User: What surface of the target does this binder cover?

Expert: The target is cysteine dioxygenase from Mycobacteriales, and the 63-residue minibinder covers a patch of its strands and neighbouring loops. Every structure and binding outcome here is a prediction, and none is measured.

User: This is the target sequence: MANENHHWFRKWLRFEPHDVIGEADDPYLLRWFVLPHNRLLKIYLHKFLRSDEDRALHDHPWWFFSWILKGEYLEHVPVDDPAAPSGVTGLRWRSRWSIAYRSADWTHRIQLLPDVAGREKPVWTLIITGPKLREWGFWCPKGWVHWRYFTHHNGCGEYA

This is the starting binder, our first lead: MSKEEFEKELKEFKKKYPEFDIYESEGTNTLFFVRKDKTAALDVPDDILNEIIFFLKYAKIKR

The predicted pose of the binder on its target:
């Protein structure tokens, strides 16, 4: 495992993220490790810079608490109303100070709201997670695909 | 806006955009806007999206 805690304290002093997720020239998510990264309890400060652009919802490798510190976003989520058709996705809204607990197998897709210039407005969240207990991925029309497959194919690939 | 006015406006939305169904989660006071012809990717024109955001915010605050 790479040393994920390399320069942990200095990055905080400079307010540099400990991890940058997405394209190097157009990152999706900036991540700070509030605690030094470890296997048991992870606390992340996240800055979302882009929506989840794909049509597939994703699950997670761990349970998590999510707390919006600044901003708002829309979430594409499974609808849990028994009157709704099976497998449908609905739209809900989360705003500043919203707190949610989610199990690892819960799925969603985050959509940021545009500013007046049409650019996506960033959202800051605090995330608390437990240990990694499963592999995670995307629920494509033809089935679940691992996040590595999804990333490699820039989407659902053969499972579209 | 009263609860009655909100429900009236929601009925008008359903008439204006029959491609949407609306469901409610009792546990979270959350509305779900579901597009009948879509199952995963819910891409909505901006003007319709702004109306949906209004209902989502009102339901969360007033209920």
């Amino acid at each position: 495992m790479a040393n994920e805690n390399h320069h942990w304290f200095r990055k905080w002093l400079r307010f540099e993220p400990h991890d940058v997720i997405g394209e190097a020239d157009d990152p999706y998510l900036l991540r700070w490790f509030v605690l030094p990264h470890n296997r048991l309890l992870k606390i992340y400060l996240h800055k979302f810079l882009r929506s989840d652009e794909d049509r597939a919802l994703h699950d997670h490798p761990w349970w998590f608490f999510s707390w919006i510190l600044k901003g708002e976003y829309l979430e594409h989520v499974p609808v849990d109303d028994p009157a709704a058709p099976s497998g449908v996705t609905g739209l809900r809204w989360r705003s500043r100070w919203s707190i949610a607990y989610r199990s690892a197998d819960w799925t969603h897709r985050i959509q940021l709201l545009p500013d007046v210039a049409g650019r996506e407005k960033p959202v800051w969240t605090l995330i608390i997670t437990g240990p990694k207990l499963r592999e995670w991925g995307f629920w494509c029309p033809k089935g679940w695909v691992h996040w590595r497959y999804f990333t490699h194919h820039n989407g659902c690939g053969e499972y579209a | 806006m009263s609860k009655e006015e909100f429900e009236k406006e929601l009925k008008e939305f359903k008439k204006k955009y029959p491609e949407f169904d609306i469901y409610e989660s009792e546990g979270t006071n959350t509305l779900f806007f579901v597009r009948k012809d879509k199952t995963a990717a819910l891409d909505v024109p901006d003007d319709i999206l702004n109306e949906i955001i209004f209902f989502l915010k009102y339901a969360k605050i007033k209920r």

Would one expect the E24F candidate to bind less well than that design?

Expert: No, comparable binding is expected. Binder Glu24, on the first strand, only grazes target Asp81, and phenylalanine finds no lasting partner. The binder shifts, gaining backbone pairing with target Leu91 while its Tyr23 leaves the target's Asp81 loop. The lead stays.

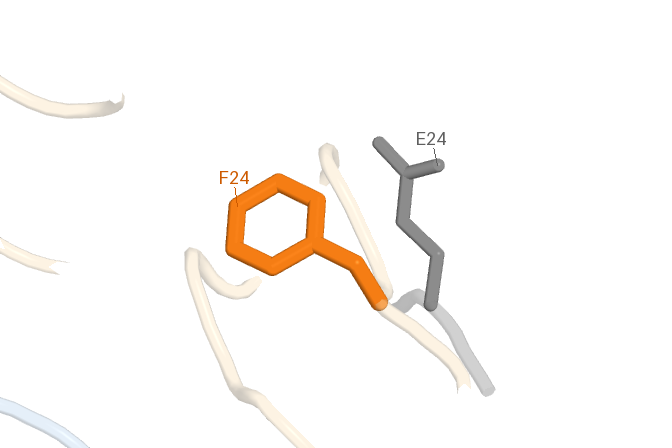
E24F, with the old binder laid onto the new pose and no target residue near enough to draw; close-ups show old side chains gray, new ones orange and target residues blue. Dashes in these pictures mark polar contacts in a single prediction; only those that persist from model to model count as bonds in the text.

User: Does the Y23F and A40M candidate lose predicted affinity?

Expert: Yes, a loss is predicted, so neither swap is kept. Binder Tyr23 rests on target Asp81, Ala83 and Ala84, while the binder's loop residue Ala40 skims target Arg55 and Thr89. The candidate cannot be placed reliably, so contacts offer no explanation.

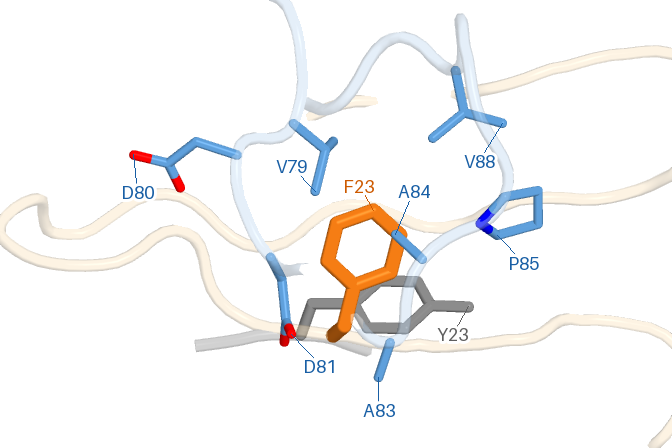
Y23F laid onto the earlier pose, near target Asp81, Ala83 and Ala84.

User: What's the verdict on E24D with L31K?

Expert: Unfavorable: weaker predicted binding. Both original strand residues lie at the fringe, with binder Leu31 just brushing target Leu91 and Arg92. No trustworthy pose emerges, leaving the cause unclear.

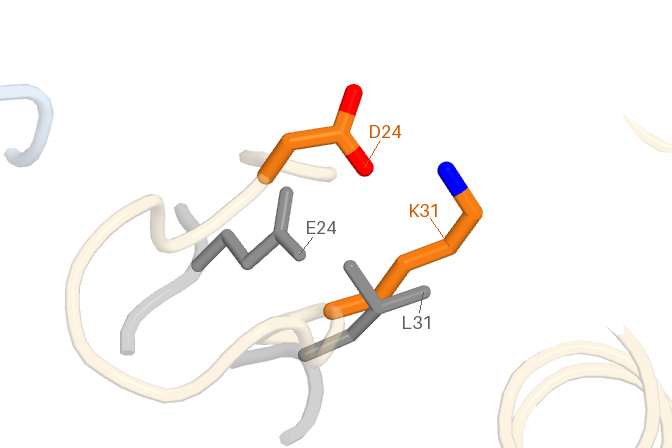
L31K and E24D, with no target residue close enough to draw.

User: Are A40R and L56A predicted to bring about stronger binding?

Expert: Yes, stronger binding is predicted, and this becomes the current lead. On the binder's second helix, Leu56 lies against target Arg92 and Trp93; alanine keeps only Trp93. Binder Arg40 merely grazes target Arg55. A smaller residue may seat the helix better, but the swaps aren't separated.

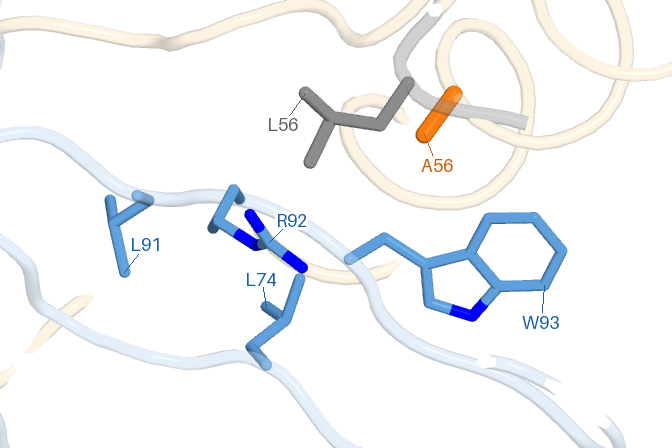
L56A beside target Leu91, Arg92 and Trp93.

User: Would one expect L49K with K57D to bind less well than the current lead?

Expert: Yes, far weaker binding is predicted, with no dependable pose. In the lead's helix, Leu49 sits on target Leu74 and Leu113, and Lys57 forms a salt bridge with target Glu72. Putting charge on a greasy patch and facing an acid with another acid could each hurt.

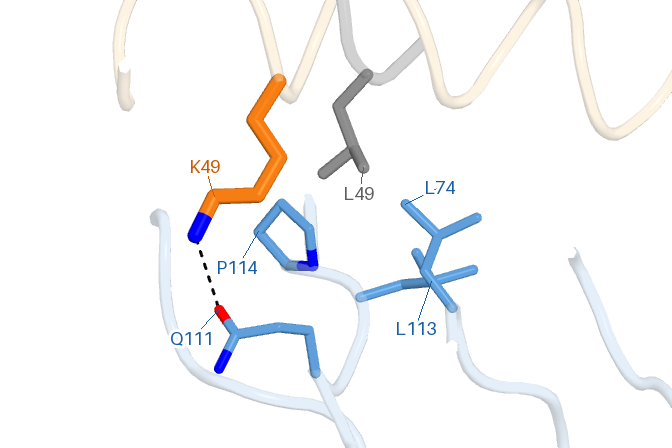
L49K near target Leu74, Gln111, Leu113 and Pro114.

User: Is predicted affinity lost with R35Y and I53V?

Expert: No, a gain is predicted, and both join the lead. Binder Val53 contacts target Leu74, Trp93 and Leu113, whereas isoleucine meets only Leu113. On the second strand, binder Tyr35 lightly touches target His76 and Leu91 as well as the Thr89 that arginine grazes. Binder Asp46 and Ile52 also gain contacts, suggesting a snugger helix.

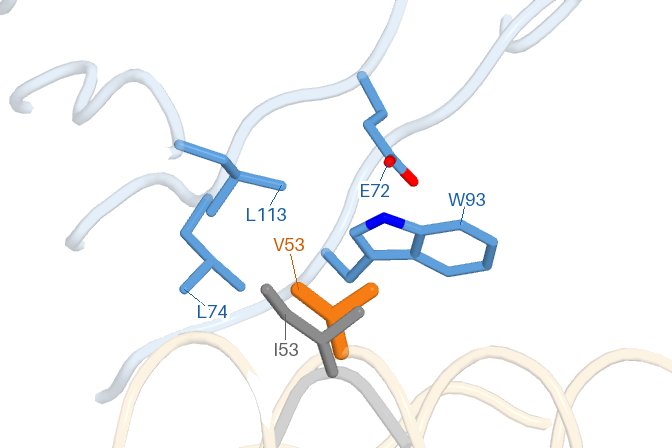
I53V among target Leu74, Trp93 and Leu113.

User: What's the verdict on G27K with D43E?

Expert: Unfavorable: modelled binding weakens. Binder loop position 27 has no stable contact either way. Binder Asp43 sits near the like-charged target Asp54, while glutamate forms a salt bridge with target Arg55. That looks helpful, so the contacts don't explain the decline.

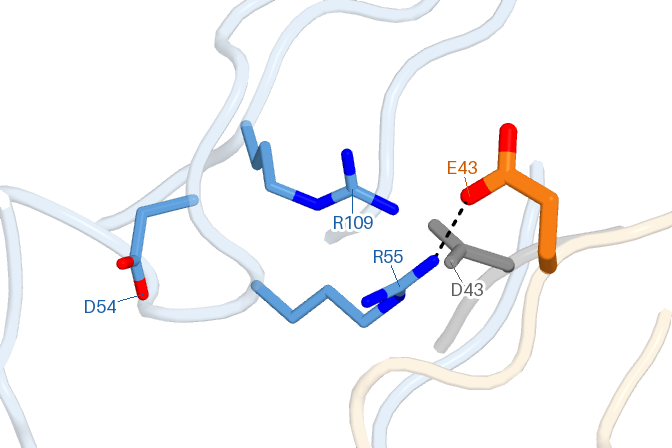
D43E near target Asp54, Arg55 and Arg109.

User: Do G27K, F32Y and V34L together strengthen modelled binding?

Expert: Yes, the prediction improves, making this the current lead. Binder Tyr32 keeps phenylalanine's contacts with target Val77, Val79 and Arg92 and adds Gly90. Binder Leu34 extends beyond target Val88 to Pro85. Binder Lys27 now hydrogen-bonds to target Asp80's backbone, and binder Tyr23 and Ser25 bond to target Asp81. The strands seem to grip that loop better, though the credit is shared.

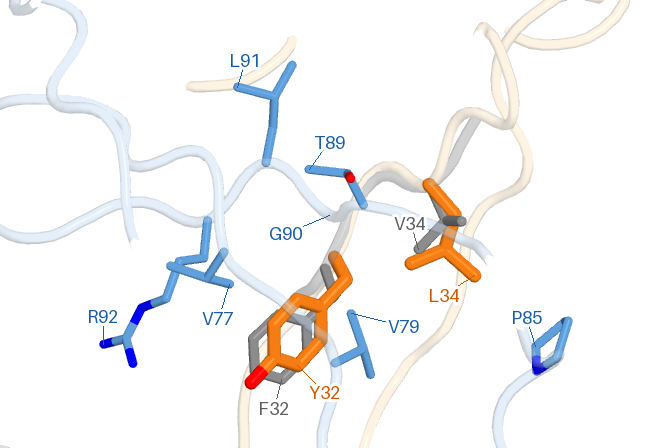
F32Y and V34L near target Val77, Val79, Pro85, Gly90 and Arg92.

User: Is the candidate with Y23S, L31Y and L49M expected to bind less well?

Expert: Yes, much weaker binding is predicted. Binder Ser23 loses tyrosine's packing and its hydrogen bond to target Asp81. Binder Met49 slides off target Leu74 toward Leu113 and Pro114. The pose moves, and backbone pairing between binder Tyr31 and target Leu91 apparently cannot compensate.

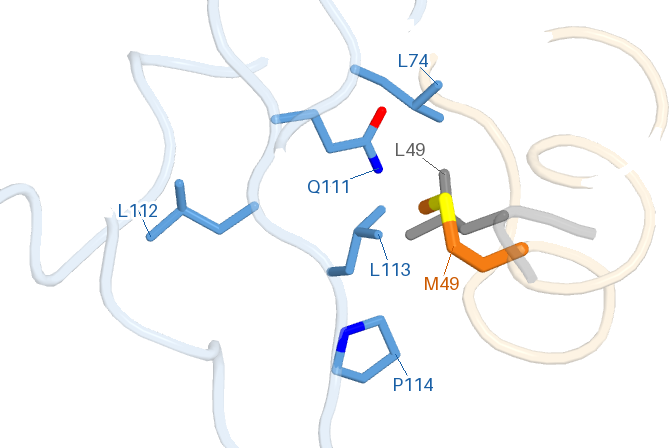
L49M near target Leu74, Gln111, Leu113 and Pro114.

User: Does L49M alone lose computed affinity?

Expert: Yes, predicted affinity falls, though less steeply. Binder Met49 keeps target Leu74 but trades Gln111 for Leu113 and Pro114. The binder shifts, and its Tyr23 lets go of target Asp81. The longer side chain may push the binder out of position.

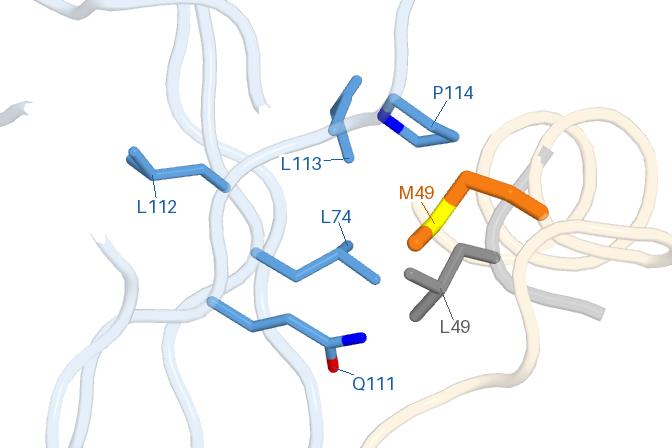
L49M on its own, beside target Leu74, Leu113 and Pro114.

User: What's the verdict on Y32W with R40E?

Expert: Strongly unfavorable: far weaker predicted binding. Binder Trp32 retains tyrosine's partners and adds target Leu91, while binder Glu40 gives up arginine's light contacts around target Arg55. Binder Lys27 and Tyr35 lose their packing on target Asp81 and His76, respectively. Either the bulkier ring or the reversed charge could be responsible.

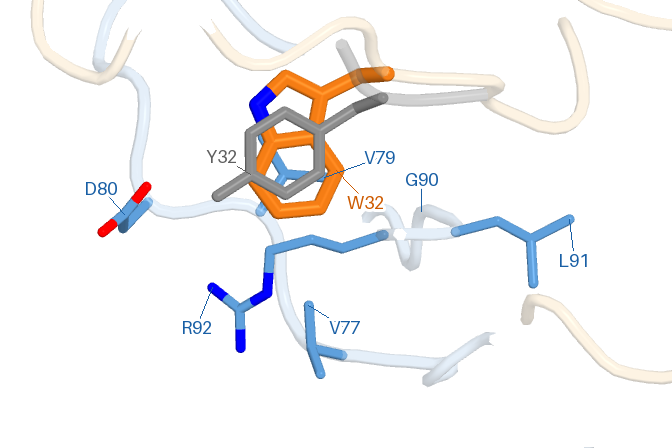
Y32W near target Val77, Val79, Gly90, Leu91 and Arg92.

User: Is N50L predicted to bring about stronger binding?

Expert: Yes, stronger binding is computed, and the swap is carried forward. Binder Asn50, on the helix, hardly reaches target Pro114, whereas leucine settles against it. This lone swap probably helps by covering proline's nonpolar ring with a matching side chain.

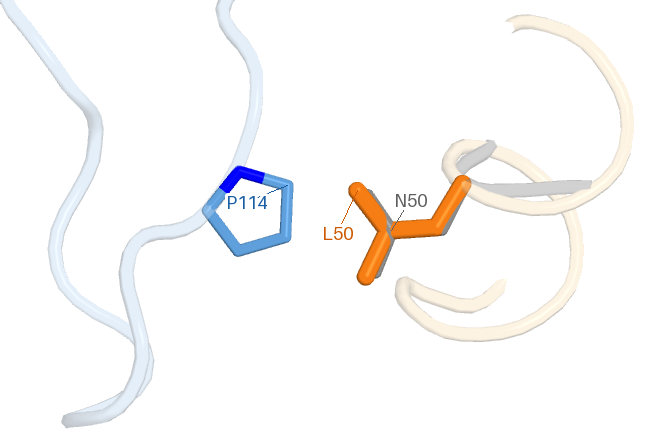
N50L beside target Pro114.

User: Would one expect L49Y with K57R to bind less well?

Expert: Yes, weaker binding is predicted. Binder Arg57 preserves lysine's contacts with target Glu72 and Trp93. Binder Tyr49 spreads further than leucine, hydrogen-bonding to the backbone of target Leu74, Gln111 and Leu113, but binder Val53 loses target Leu113. The large ring may disturb the helix's fit despite its extra contacts.

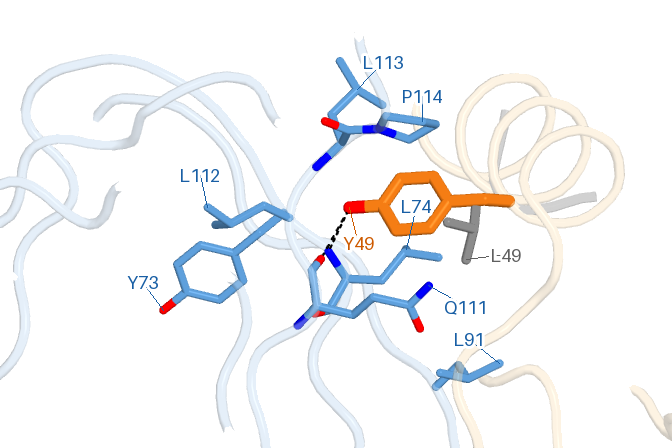
L49Y among target Leu74, Gln111, Leu113 and Pro114.

User: Are R40E and A41Y expected to cost affinity?

Expert: Yes, affinity is predicted to drop. Binder Ala41 hydrogen-bonds through its backbone to target Arg55 and nestles against His76 and Arg109; tyrosine only brushes His76. Binder Glu40 removes a like-charge pairing with target Arg55 but finds no partner. This loop may have little room for a ring.

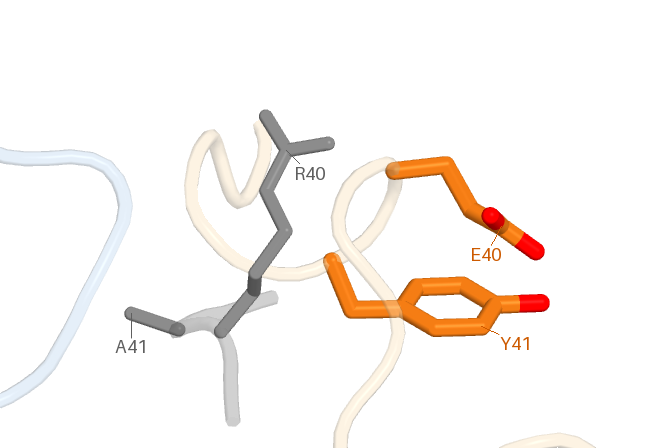
A41Y and R40E, with the old binder laid onto the new pose and no target residue close enough to draw.

User: What's the verdict on D43E with A56S?

Expert: Favorable: stronger predicted binding, so this is now the current lead. Binder Glu43 lies against target Arg55, which aspartate only grazes, although it also nears the acidic target Asp54. Binder Ser56 keeps alanine's contact with target Trp93, and binder Ile52 gains target Leu91. D43E also appears in an earlier losing candidate, so its value may depend on context.

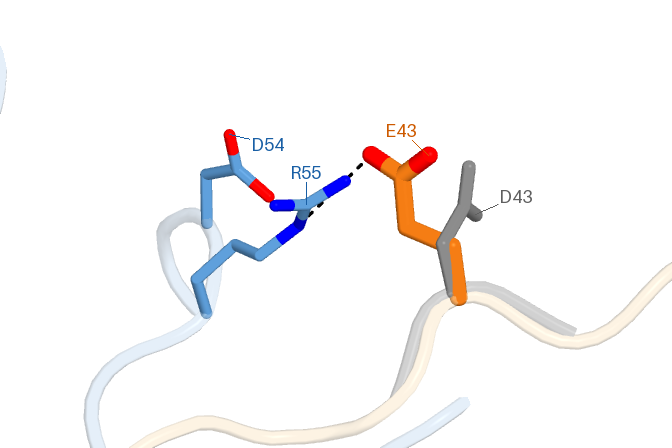
D43E beside target Asp54 and Arg55.

User: Do D46N and L49A strengthen modelled binding?

Expert: No, predicted binding matches the lead, which stays. Binder Asn46 touches target Pro114 just as aspartate does. Binder Ala49 largely gives up leucine's hold on target Leu74 and Gln111, but binder Val44 picks up target Leu91 and a backbone bond to Gln111, perhaps compensating.

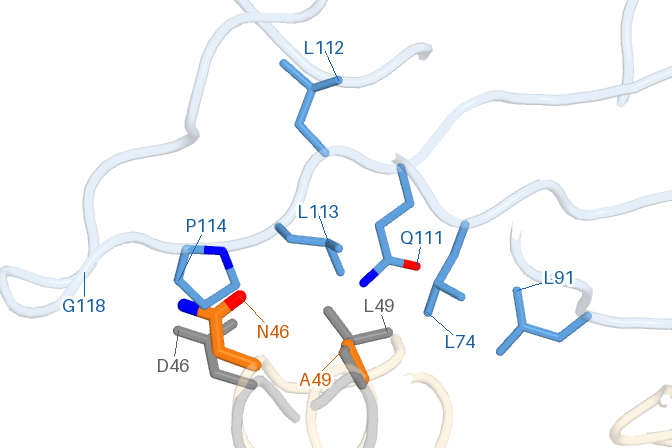
L49A and D46N near target Leu74, Gln111 and Pro114.

User: Is the Y23F and T30I candidate expected to bind less well?

Expert: No, similar binding is predicted, and the lead is unchanged. Binder Phe23 cannot hydrogen-bond to target Asp81, but adds packing on Val79 and Ala83. Binder Ile30 meets target Arg92 as threonine does, while binder Lys27 loses its salt bridge to target Asp80. The added packing may offset the lost polar contacts.

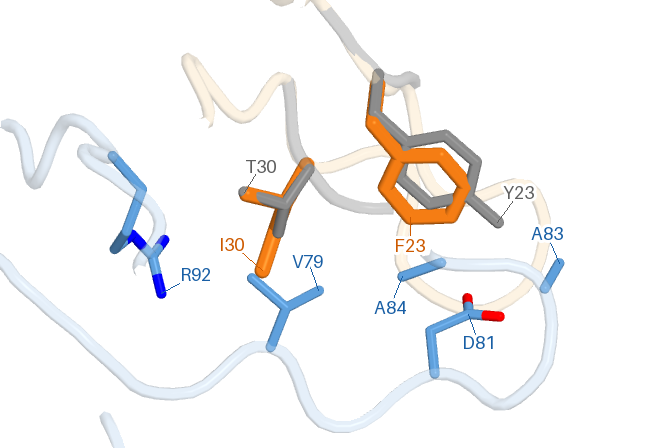
Y23F and T30I near target Val79, Asp81, Ala84 and Arg92.

User: Is computed affinity lost with Y23F, R40A and L49A?

Expert: Yes, a loss is predicted. Binder Phe23 and Ala49 behave as before, while binder Ala40 loses arginine's packing on target Arg55 and Pro141. Binder Ile52 also leaves target Leu91. Since the other swaps each appear in a neutral candidate, R40A is the likeliest cause, though it isn't isolated.

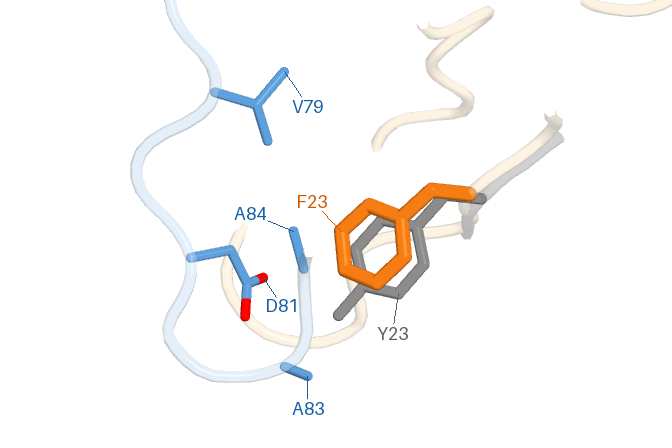
Y23F near target Val79, Asp81, Ala83 and Ala84.

User: What's the verdict on Y32F, L34K and Y35H?

Expert: Very unfavorable: much weaker modelled binding. Binder Phe32 loses target Arg92, and binder Lys34 loses target Pro85. Binder His35 keeps neither tyrosine's hydrogen bond to target His76 nor its backbone pairing with Thr89. Binder Tyr23 also releases target Asp81, suggesting that the strands loosen together.

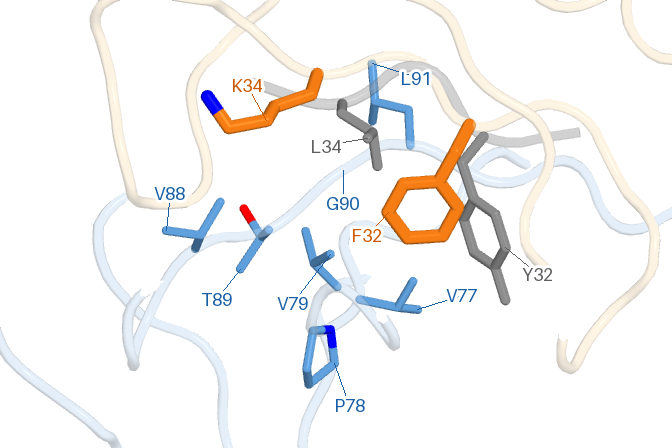
Y32F and L34K near target Val77, Val79, Val88 and Gly90.

User: Which design comes out best overall?

Expert: The lead reached with D43E and A56S, which is predicted to bind far better than the start and has a confidently modelled interface. Relative to the start, it carries G27K, F32Y, V34L, R35Y, A40R, D43E, N50L, I53V and L56S.

Its sequence is: MSKEEFEKELKEFKKKYPEFDIYESEKTNTLYFLYKDKTRALEVPDDILLEIVFFSKYAKIKR

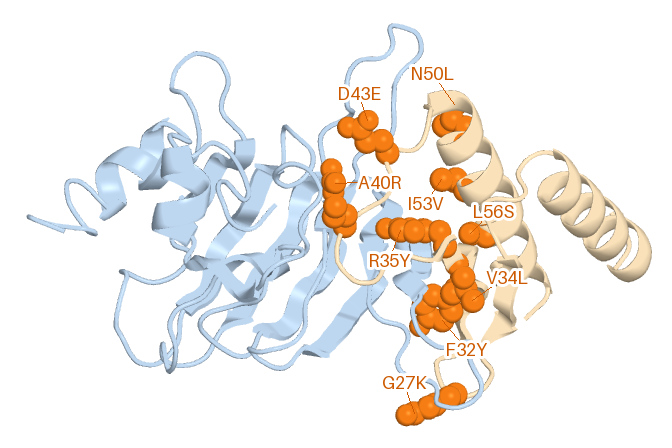
The final complex, with the target pale blue, the binder pale orange and side chains that differ from the start as orange spheres.

User: So what does this target want from a binder?

Expert: The predictions favor a strand that pairs with the backbone of target Thr89 and Leu91. Along it, they favor binder Tyr32 over target Val77 and Val79, nonpolar binder Leu34 by target Pro85, and binder Tyr35 against target His76. An aromatic ring at binder position 23 suits the target's Asp81 loop, supported by binder Ser25 and Lys27.

On the helix, they favor moderate nonpolar side chains at binder positions 49, 50, 52 and 53, covering target Leu74, Leu91, Leu113 and Pro114. Binder position 56 seems best kept small beside target Trp93, and position 57 positive for target Glu72. Near target Arg55, they favor binder Arg40, despite the like charge, and a small Ala41.

The predictions argue against longer or bulkier residues at binder position 49. Candidates that remove Arg40, put tryptophan at 32 or tyrosine at 41, or place lysine at 34 or 49 also fare worse in the predictions, although those swaps always come with others, so their individual blame is uncertain.